Shaping a nanobody against a BrnT family toxin

A tryptophan sits in a strand near the start of the target, a BrnT family toxin from Rhodobacterales. The starting nanobody lays its CDR3 loop along this strand, while its framework meets a nearby helix.

Target sequence: MRFSWDEAKREAVLAKHGIDFVDILPMFAGRLLVIPSHRDEPRWLAIGMVDGLEYAVVFTRRGDELRLISARRAKRNERRHYHAHEP

Starting nanobody: QVQLVESGGGLVQAGDSLRLACAASGITFSGAIMGWFRQAPGKEREYIARISRGGDDTYYADSVKGRYTISRDNAKNTAYLQMNSLKPEDTANYYCAALELRRPGGTTTVTIYWGQGTQVTVSS

Predicted starting complex, target first:
């Protein structure tokens, strides 16, 4: 599994949300809820967990890699939706 | 070819300690962030620890903080997980991971490699 991001965007998200892209990569090794994030662009929203906390990550696919665009804590409705689809 | 081989697992009693090792080959180990995951039967994989390339920045999941210590020896291409005060809830298959970072220009790319896992079983 490969990931990429713009380094300036990583710094901005870290400053705004206190979330480092590197620290949330482990959520992609577990169960994800993936939904379309934008109708006009191939962007997706992944909901997953790291250390008992739910995160929401916007990404696009670039060949065999996932390009991270933004990250934040998951909202209440997103957390409910994520847990309603437990295997 | 990149290989990560975990060792040091086994059957222990509650309260015991174990030290896991992750030997890496086929990677520039000193340039990789190292991490540990675990997966208990019927549960999702849990991210439990991470150590920076130089060894001076660490992260621990709340479930193991204060009991587990991650370390690395870049001369031996090996990462370690010291597990103290083990509980039956720590029973899991433990995996190491290597995060290889590359920065062509203003873009960071991360490739994640996984080990095969080593079993830790903690009896009460």
């Amino acid at each position: 599994m490969r990931f990429s991001w713009d380094e300036a965007k990583r710094e901005a998200v870290l400053a705004k949300h206190g979330i480092d892209f590197v620290d949330i990569l482990p959520m992609f090794a577990g169960r994800l809820l993936v939904i379309p994030s934008h109708r006009d662009e191939p962007r997706w929203l992944a909901i997953g967990m790291v250390d008992g906390l739910e995160y929401a990550v916007v990404f696009t696919r670039r060949g065999d890699e996932l390009r991270l665009i933004s990250a934040r804590r998951a909202k209440r409705n997103e957390r409910r939706h994520y847990h309603a689809h437990e295997p | 070819q990149v290989q990560l081989v975990e060792s040091g697992g086994g059957l222990v009693q509650a309260g015991d300690s174990l030290r896991l090792a992750c030997a890496a080959s086929g990677i520039t180990f000193s340039g990789a962030i190292m991490g540990w995951f675990r997966q208990a039967p019927g549960k999702e994989r849990e991210y439990i620890a991470r150590i920076s390339r130089g060894g001076d920045d660490t992260y621990y999941a709340d479930s193991v903080k204060g009991r587990y210590t991650i370390s690395r020896d870049n001369a031996k291409n090996t990462a370690y997980l010291q597990m103290n005060s083990l509980k039956p809830e720590d029973t899991a298959n433990y995996y190491c991971a290597a995060l290889e970072l590359r920065r062509p220009g203003g873009t960071t790319t991360v490739t994640i490699y996984w080990g095969q896992g080593t079993q830790v079983t903690v009896s009460s």

Numbering runs sequentially along each chain, without an antibody scheme. All structures, and all verdicts on whether binding rises, falls or holds, are computed rather than measured. Each variant carries swaps made in the incumbent, the best binder so far.

Is swapping isoleucine 112 to phenylalanine, in CDR3, predicted to improve on the starting design? Prediction: no, the two are roughly equal. Both residues make a backbone hydrogen bond with the target's Met1 and lean on its Phe3. The larger ring also touches the target's Met1, Pro26 and Ala29, but the binder's Trp114 loses Ala29, which may offset the gain. The swap is not kept.

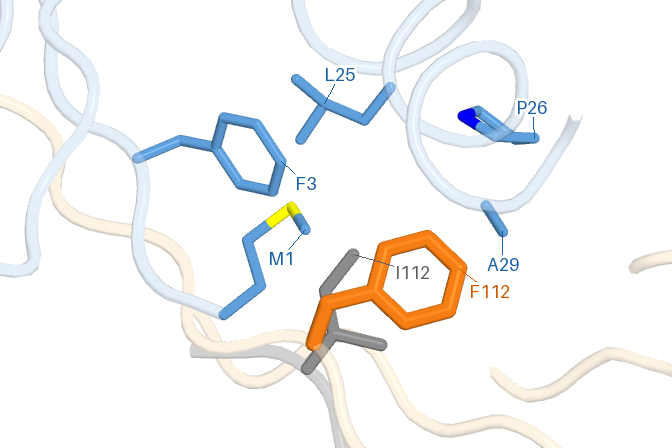
Isoleucine 112 to phenylalanine beside the target's Met1, Phe3, Leu25, Pro26 and Ala29, with the old side chain gray, the new one orange and target residues blue. These views use one predicted model apiece and draw its polar contacts as dashes; the text counts only contacts that most of the models share.

Good or bad for binding: arginine 103 to lysine with threonine 111 to aspartate, both in CDR3? Prediction: neither good nor bad. Asp111 turns a simple contact with the target's Arg2 into a salt bridge, while Lys103 only grazes the target's Glu7, where arginine rested. The effects could cancel, or both could be small. The incumbent stays.

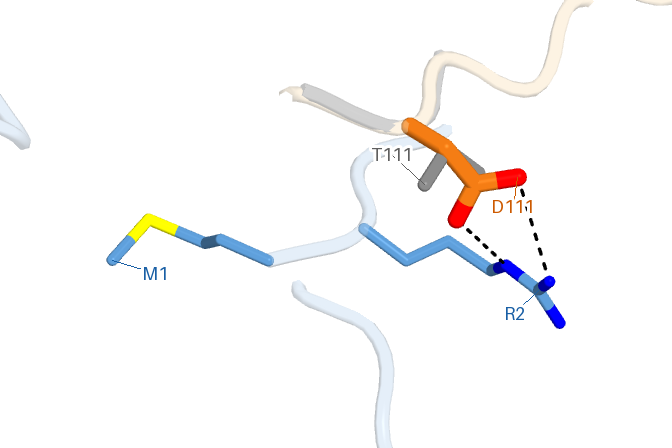
Threonine 111 to aspartate, with the target's Met1 and Arg2.

Does tyrosine 59 to lysine, in CDR2, affect how the binder holds the target? Prediction: it seems to, and binding improves. Tyrosine lay against the target's Asp51 and hydrogen-bonded to it; lysine instead forms a salt bridge with the target's Asp23. A positive charge plausibly suits this acidic patch better than a neutral ring. This variant becomes the incumbent.

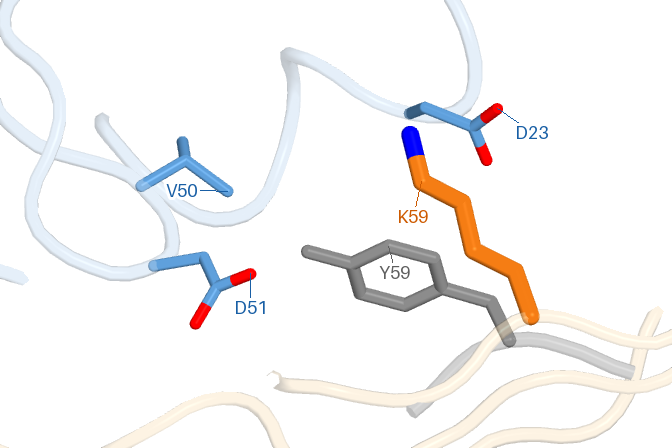
Tyrosine 59 to lysine, with the target's Asp23, Val50 and Asp51.

How do leucine 99 to isoleucine and threonine 107 to proline, both in CDR3, compare with the incumbent? Prediction: the pair probably underperforms by a wide margin. Leu99 brushed the target's Val22 and Leu25, and isoleucine brushes only Leu25. Pro107 settles against the target's Arg67, which threonine hardly reached, while the binder's Glu44 loses its hold on the target's Arg31. Proline may strain the loop, or the branched isoleucine may fit poorly. Both are dropped.

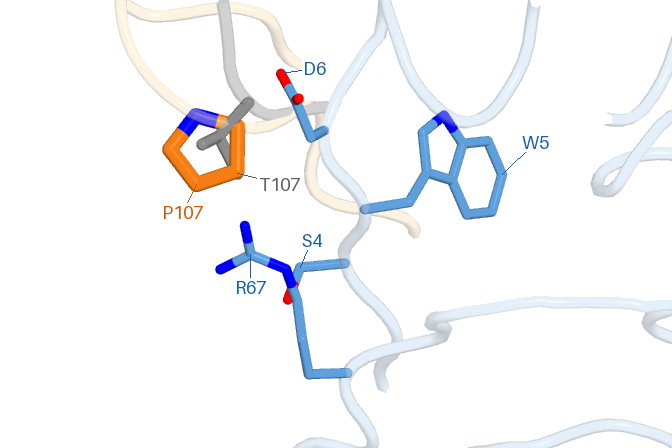
Threonine 107 to proline, with the target's Ser4, Trp5, Asp6 and Arg67.

Is threonine 111 to aspartate, on its own, expected to beat the incumbent? Prediction: no, they are about level. Aspartate keeps the contact with the target's Arg2 and adds a salt bridge, and the binder's Thr109 also meets that arginine. An exposed charge pair may barely repay the cost of shedding water. The incumbent stands.

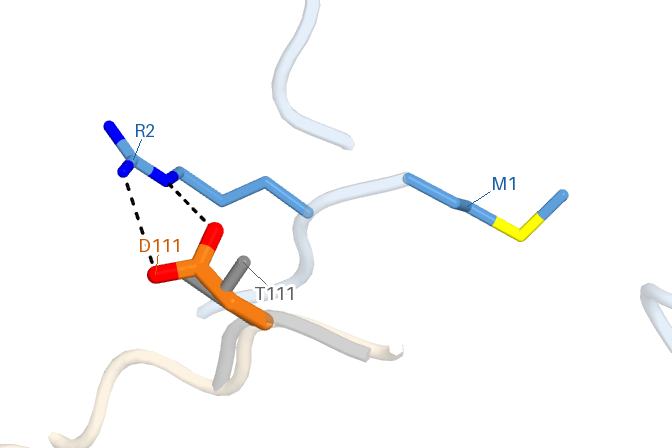
Threonine 111 to aspartate, near the target's Met1 and Arg2.

Good or bad for binding: valine 110 to isoleucine, in CDR3? Prediction: bad. Either residue makes a backbone hydrogen bond with the target's Phe3 and nestles against its Trp5 and Leu25. These unchanged contacts do not explain the loss, though the space may be too snug for an extra carbon. Valine stays.

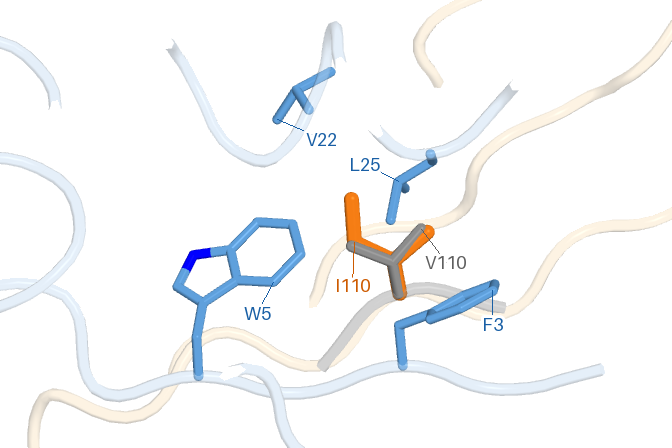
Valine 110 to isoleucine, with the target's Phe3, Trp5, Val22 and Leu25.

Does binding change with arginine 50 to threonine, in CDR2, plus leucine 99 to valine? Prediction: it seems to weaken greatly. Arg50 formed a salt bridge with the target's Asp23, and Leu99 lightly touched its Val22 and Leu25. The variant cannot be placed reliably on the target, so its contacts are unknown. Losing the charge, shortening the greasy side chain or both could be responsible. Neither swap is kept.

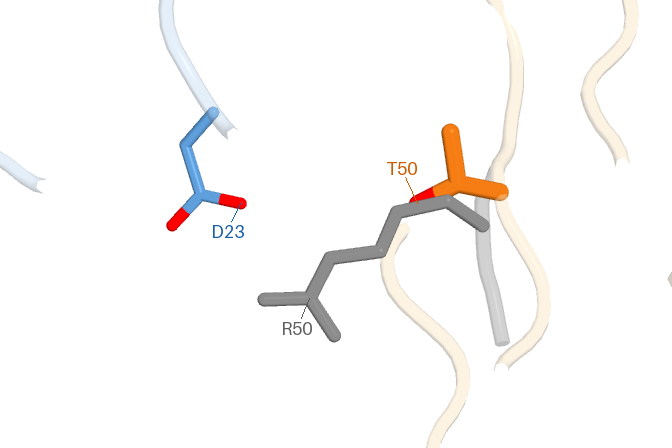
Arginine 50 to threonine, with the target's Asp23.

How does aspartate 57 to serine, in CDR2, together with isoleucine 112 to phenylalanine, fare against the incumbent? Prediction: it probably outperforms it. Position 57 has no lasting target contact before or after, though serine removes a negative charge from a loop near the target's aspartates. Phe112 keeps the backbone bond to the target's Met1 and extends from Phe3 to Leu25 and Pro26. The binder's Asp62 also leaves the like-charged target Asp51. This comparison cannot divide the credit, and both swaps are carried forward.

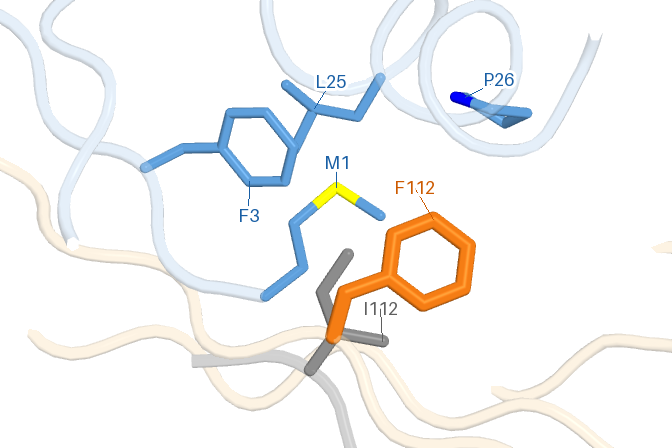
Isoleucine 112 to phenylalanine, with the target's Met1, Phe3, Leu25 and Pro26.

In this background, is threonine 111 to aspartate predicted to be an improvement? Prediction: yes, an improvement. Contact with the target's Arg2 again becomes a salt bridge, and the binder's Lys59 switches from the target's Asp23 to Asp51. The same bridge brought no gain earlier, so its value seems to depend on the surroundings, perhaps on Phe112 next door. Asp111 joins the incumbent.

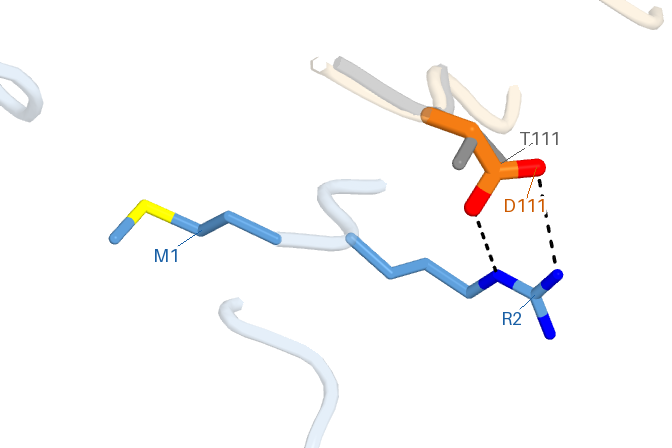
Threonine 111 to aspartate, alongside the target's Met1 and Arg2.

Good or bad for binding: arginine 50 to asparagine with threonine 107 to tyrosine? Prediction: very bad. The binder's Arg50 by now pairs with the target's Asp51, whereas asparagine finds no steady partner. Tyr107 lies against the target's Trp5, Asp6 and Arg67, going well beyond threonine's faint contacts. The lost salt bridge looks the likelier cause, although the swaps are not separated here. Both are discarded.

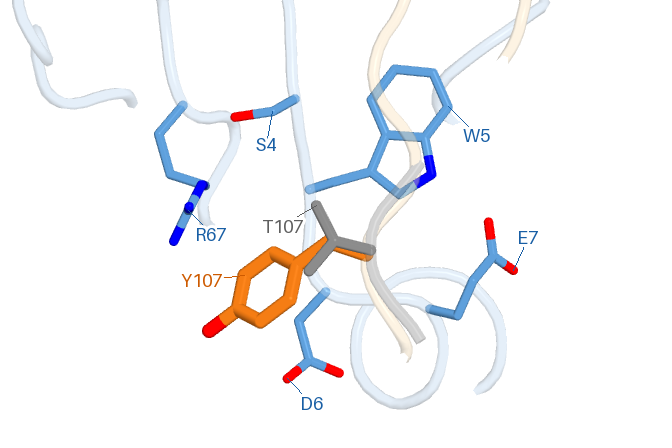
Threonine 107 to tyrosine, with the target's Ser4, Trp5, Asp6, Glu7 and Arg67.

Does returning phenylalanine 112 to isoleucine affect binding? Prediction: it seems to, and binding weakens sharply. Isoleucine keeps the backbone bond to the target's Met1 and touches Phe3 and Leu25, but gives up the ring's packing with Met1, Pro26 and Ala29. The binder's Lys59 also loses its bridge to the target's Asp51. The ring evidently matters in this background, probably by filling the hydrophobic space between strand and helix, even though it made no clear difference at first. Phe112 stays.

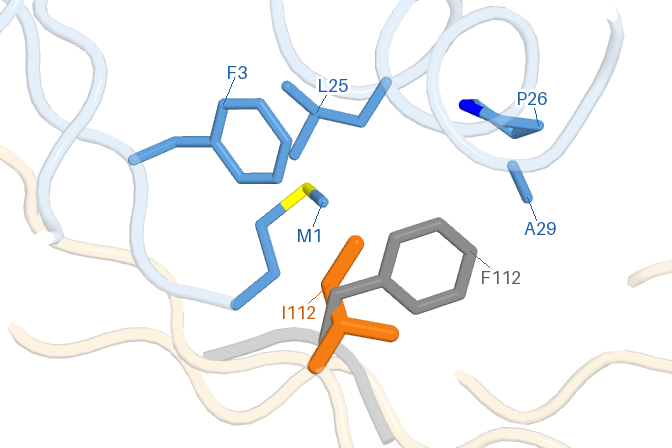
Phenylalanine 112 to isoleucine, with the target's Met1, Phe3, Leu25, Pro26 and Ala29.

How do proline 104 to serine and threonine 107 to tryptophan, both in CDR3, measure up to the incumbent? Prediction: the pair probably outperforms it. Neither residue at 104 has a stable target contact. Trp107 spreads over the target's Trp5, Asp6 and Arg67, a surface threonine at most skimmed, and aromatic rings generally sit well against arginine. That is a plausible source of the gain, but serine could also help by relaxing the loop. Both swaps are kept.

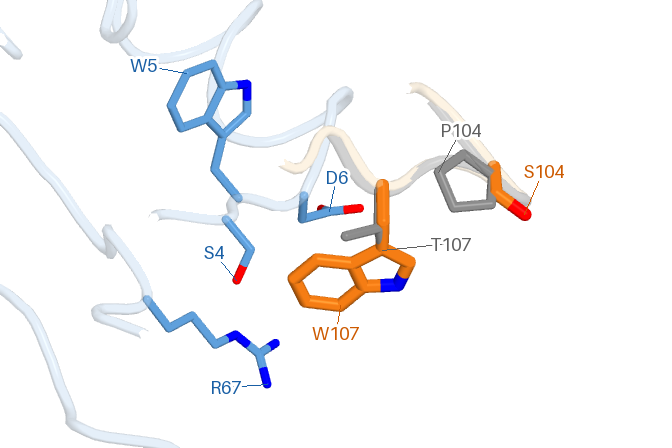
Threonine 107 to tryptophan and proline 104 to serine, with the target's Ser4, Trp5, Asp6 and Arg67.

Would arginine 50 to asparagine, with glycine 106 to valine in CDR3, be expected to improve on the incumbent? Prediction: no, a large step backward. Val106 retains glycine's backbone hydrogen bond with the target's Glu7. Asn50 gives up the salt bridge to the target's Asp51 and merely grazes Asp23. The missing charge is again a suspect, leaving valine's own effect uncertain. The incumbent is unchanged.

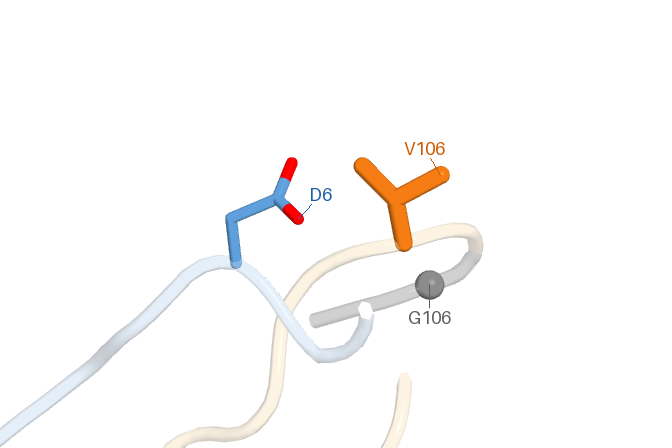
Glycine 106 to valine, with the target's Asp6.

Good or bad for binding: tryptophan 107 to asparagine with threonine 108 to leucine, in CDR3? Prediction: markedly bad. Asn107 trades the ring's broad contact for a hydrogen bond to the target's Arg67. Leu108 keeps the backbone bond and packing with the target's Trp5, but can only press against its Glu7, to which threonine hydrogen-bonded. Either loss could matter, and neither swap survives.

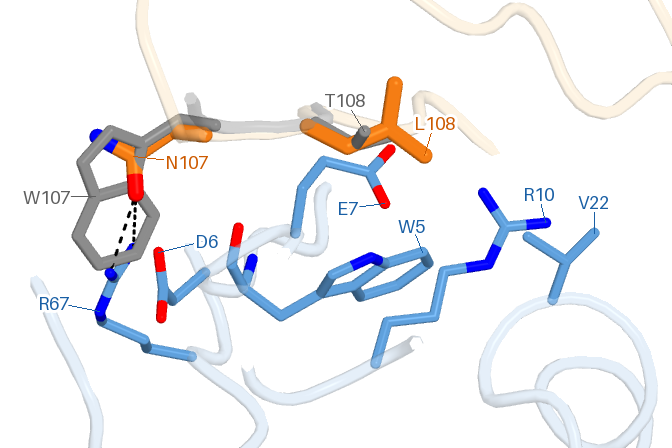
Threonine 108 to leucine and tryptophan 107 to asparagine, with the target's Trp5, Asp6, Glu7, Arg10, Val22 and Arg67.

Does arginine 50 to serine, alone, alter binding? Prediction: it seems to, and binding weakens. The salt bridge with the target's Asp51 disappears, and serine makes no steady contact in its place. The binder's Asp62 moves near Asp51, gaining a backbone hydrogen bond but bringing like charges together. The patch appears to need arginine's reach and charge, so Arg50 stays.

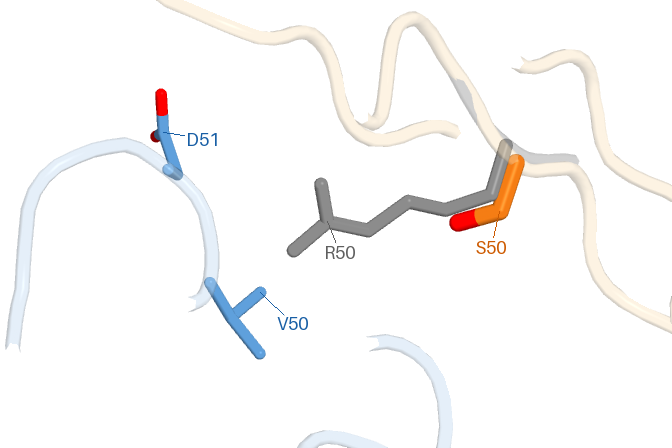
Arginine 50 to serine, with the target's Val50 and Asp51.

How does arginine 50 to asparagine, alone, compare with the incumbent? Prediction: it probably underperforms, and by a lot. The bridge to the target's Asp51 is again lost with nothing in its place, and the contacts do not explain why the drop is steeper than with serine. This swap could by itself account for the earlier losses in variants containing it, so those say little about Tyr107 or Val106. It is not kept.

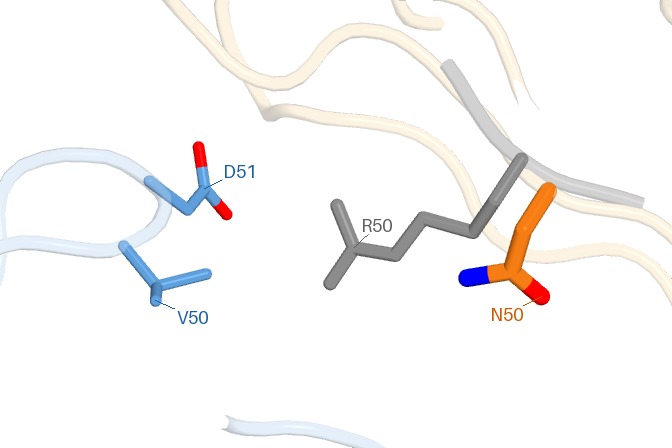
Arginine 50 to asparagine, with the target's Val50 and Asp51.

The best design overall carries Ser57, Lys59, Ser104, Trp107, Asp111 and Phe112. It is predicted to bind far better than the start, with a confidently modelled interface.

Final nanobody: QVQLVESGGGLVQAGDSLRLACAASGITFSGAIMGWFRQAPGKEREYIARISRGGDSTKYADSVKGRYTISRDNAKNTAYLQMNSLKPEDTANYYCAALELRRSGGWTTVDFYWGQGTQVTVSS

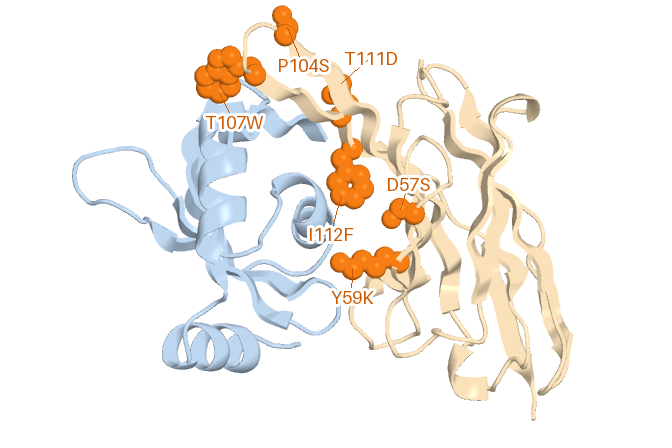
The whole final complex, with the target pale blue, the binder pale orange and side chains that differ from the start as orange spheres.

The predictions favor a CDR3 that runs along the target's first strand, with binder positions 106, 108, 110 and 112 making backbone hydrogen bonds to the target's Glu7, Trp5, Phe3 and Met1. They favor compact valine at 110, against the target's Trp5 and Leu25. Once the other swaps are present, they also favor phenylalanine at 112, against the target's Phe3, Pro26 and Ala29, and aspartate at 111, facing its Arg2. A large aromatic at 107, a hydrogen-bonding threonine at 108 and leucine at 99 look desirable, though these were tested only in paired swaps.

Near the target's Asp23 and Asp51, the predictions favor positive charge: arginine at binder position 50 above all, and lysine at 59, although its salt bridge is not evident in the final model. They argue against short neutral residues at 50, isoleucine at 110, and shrinking the ring at 112 back to isoleucine in the developed design.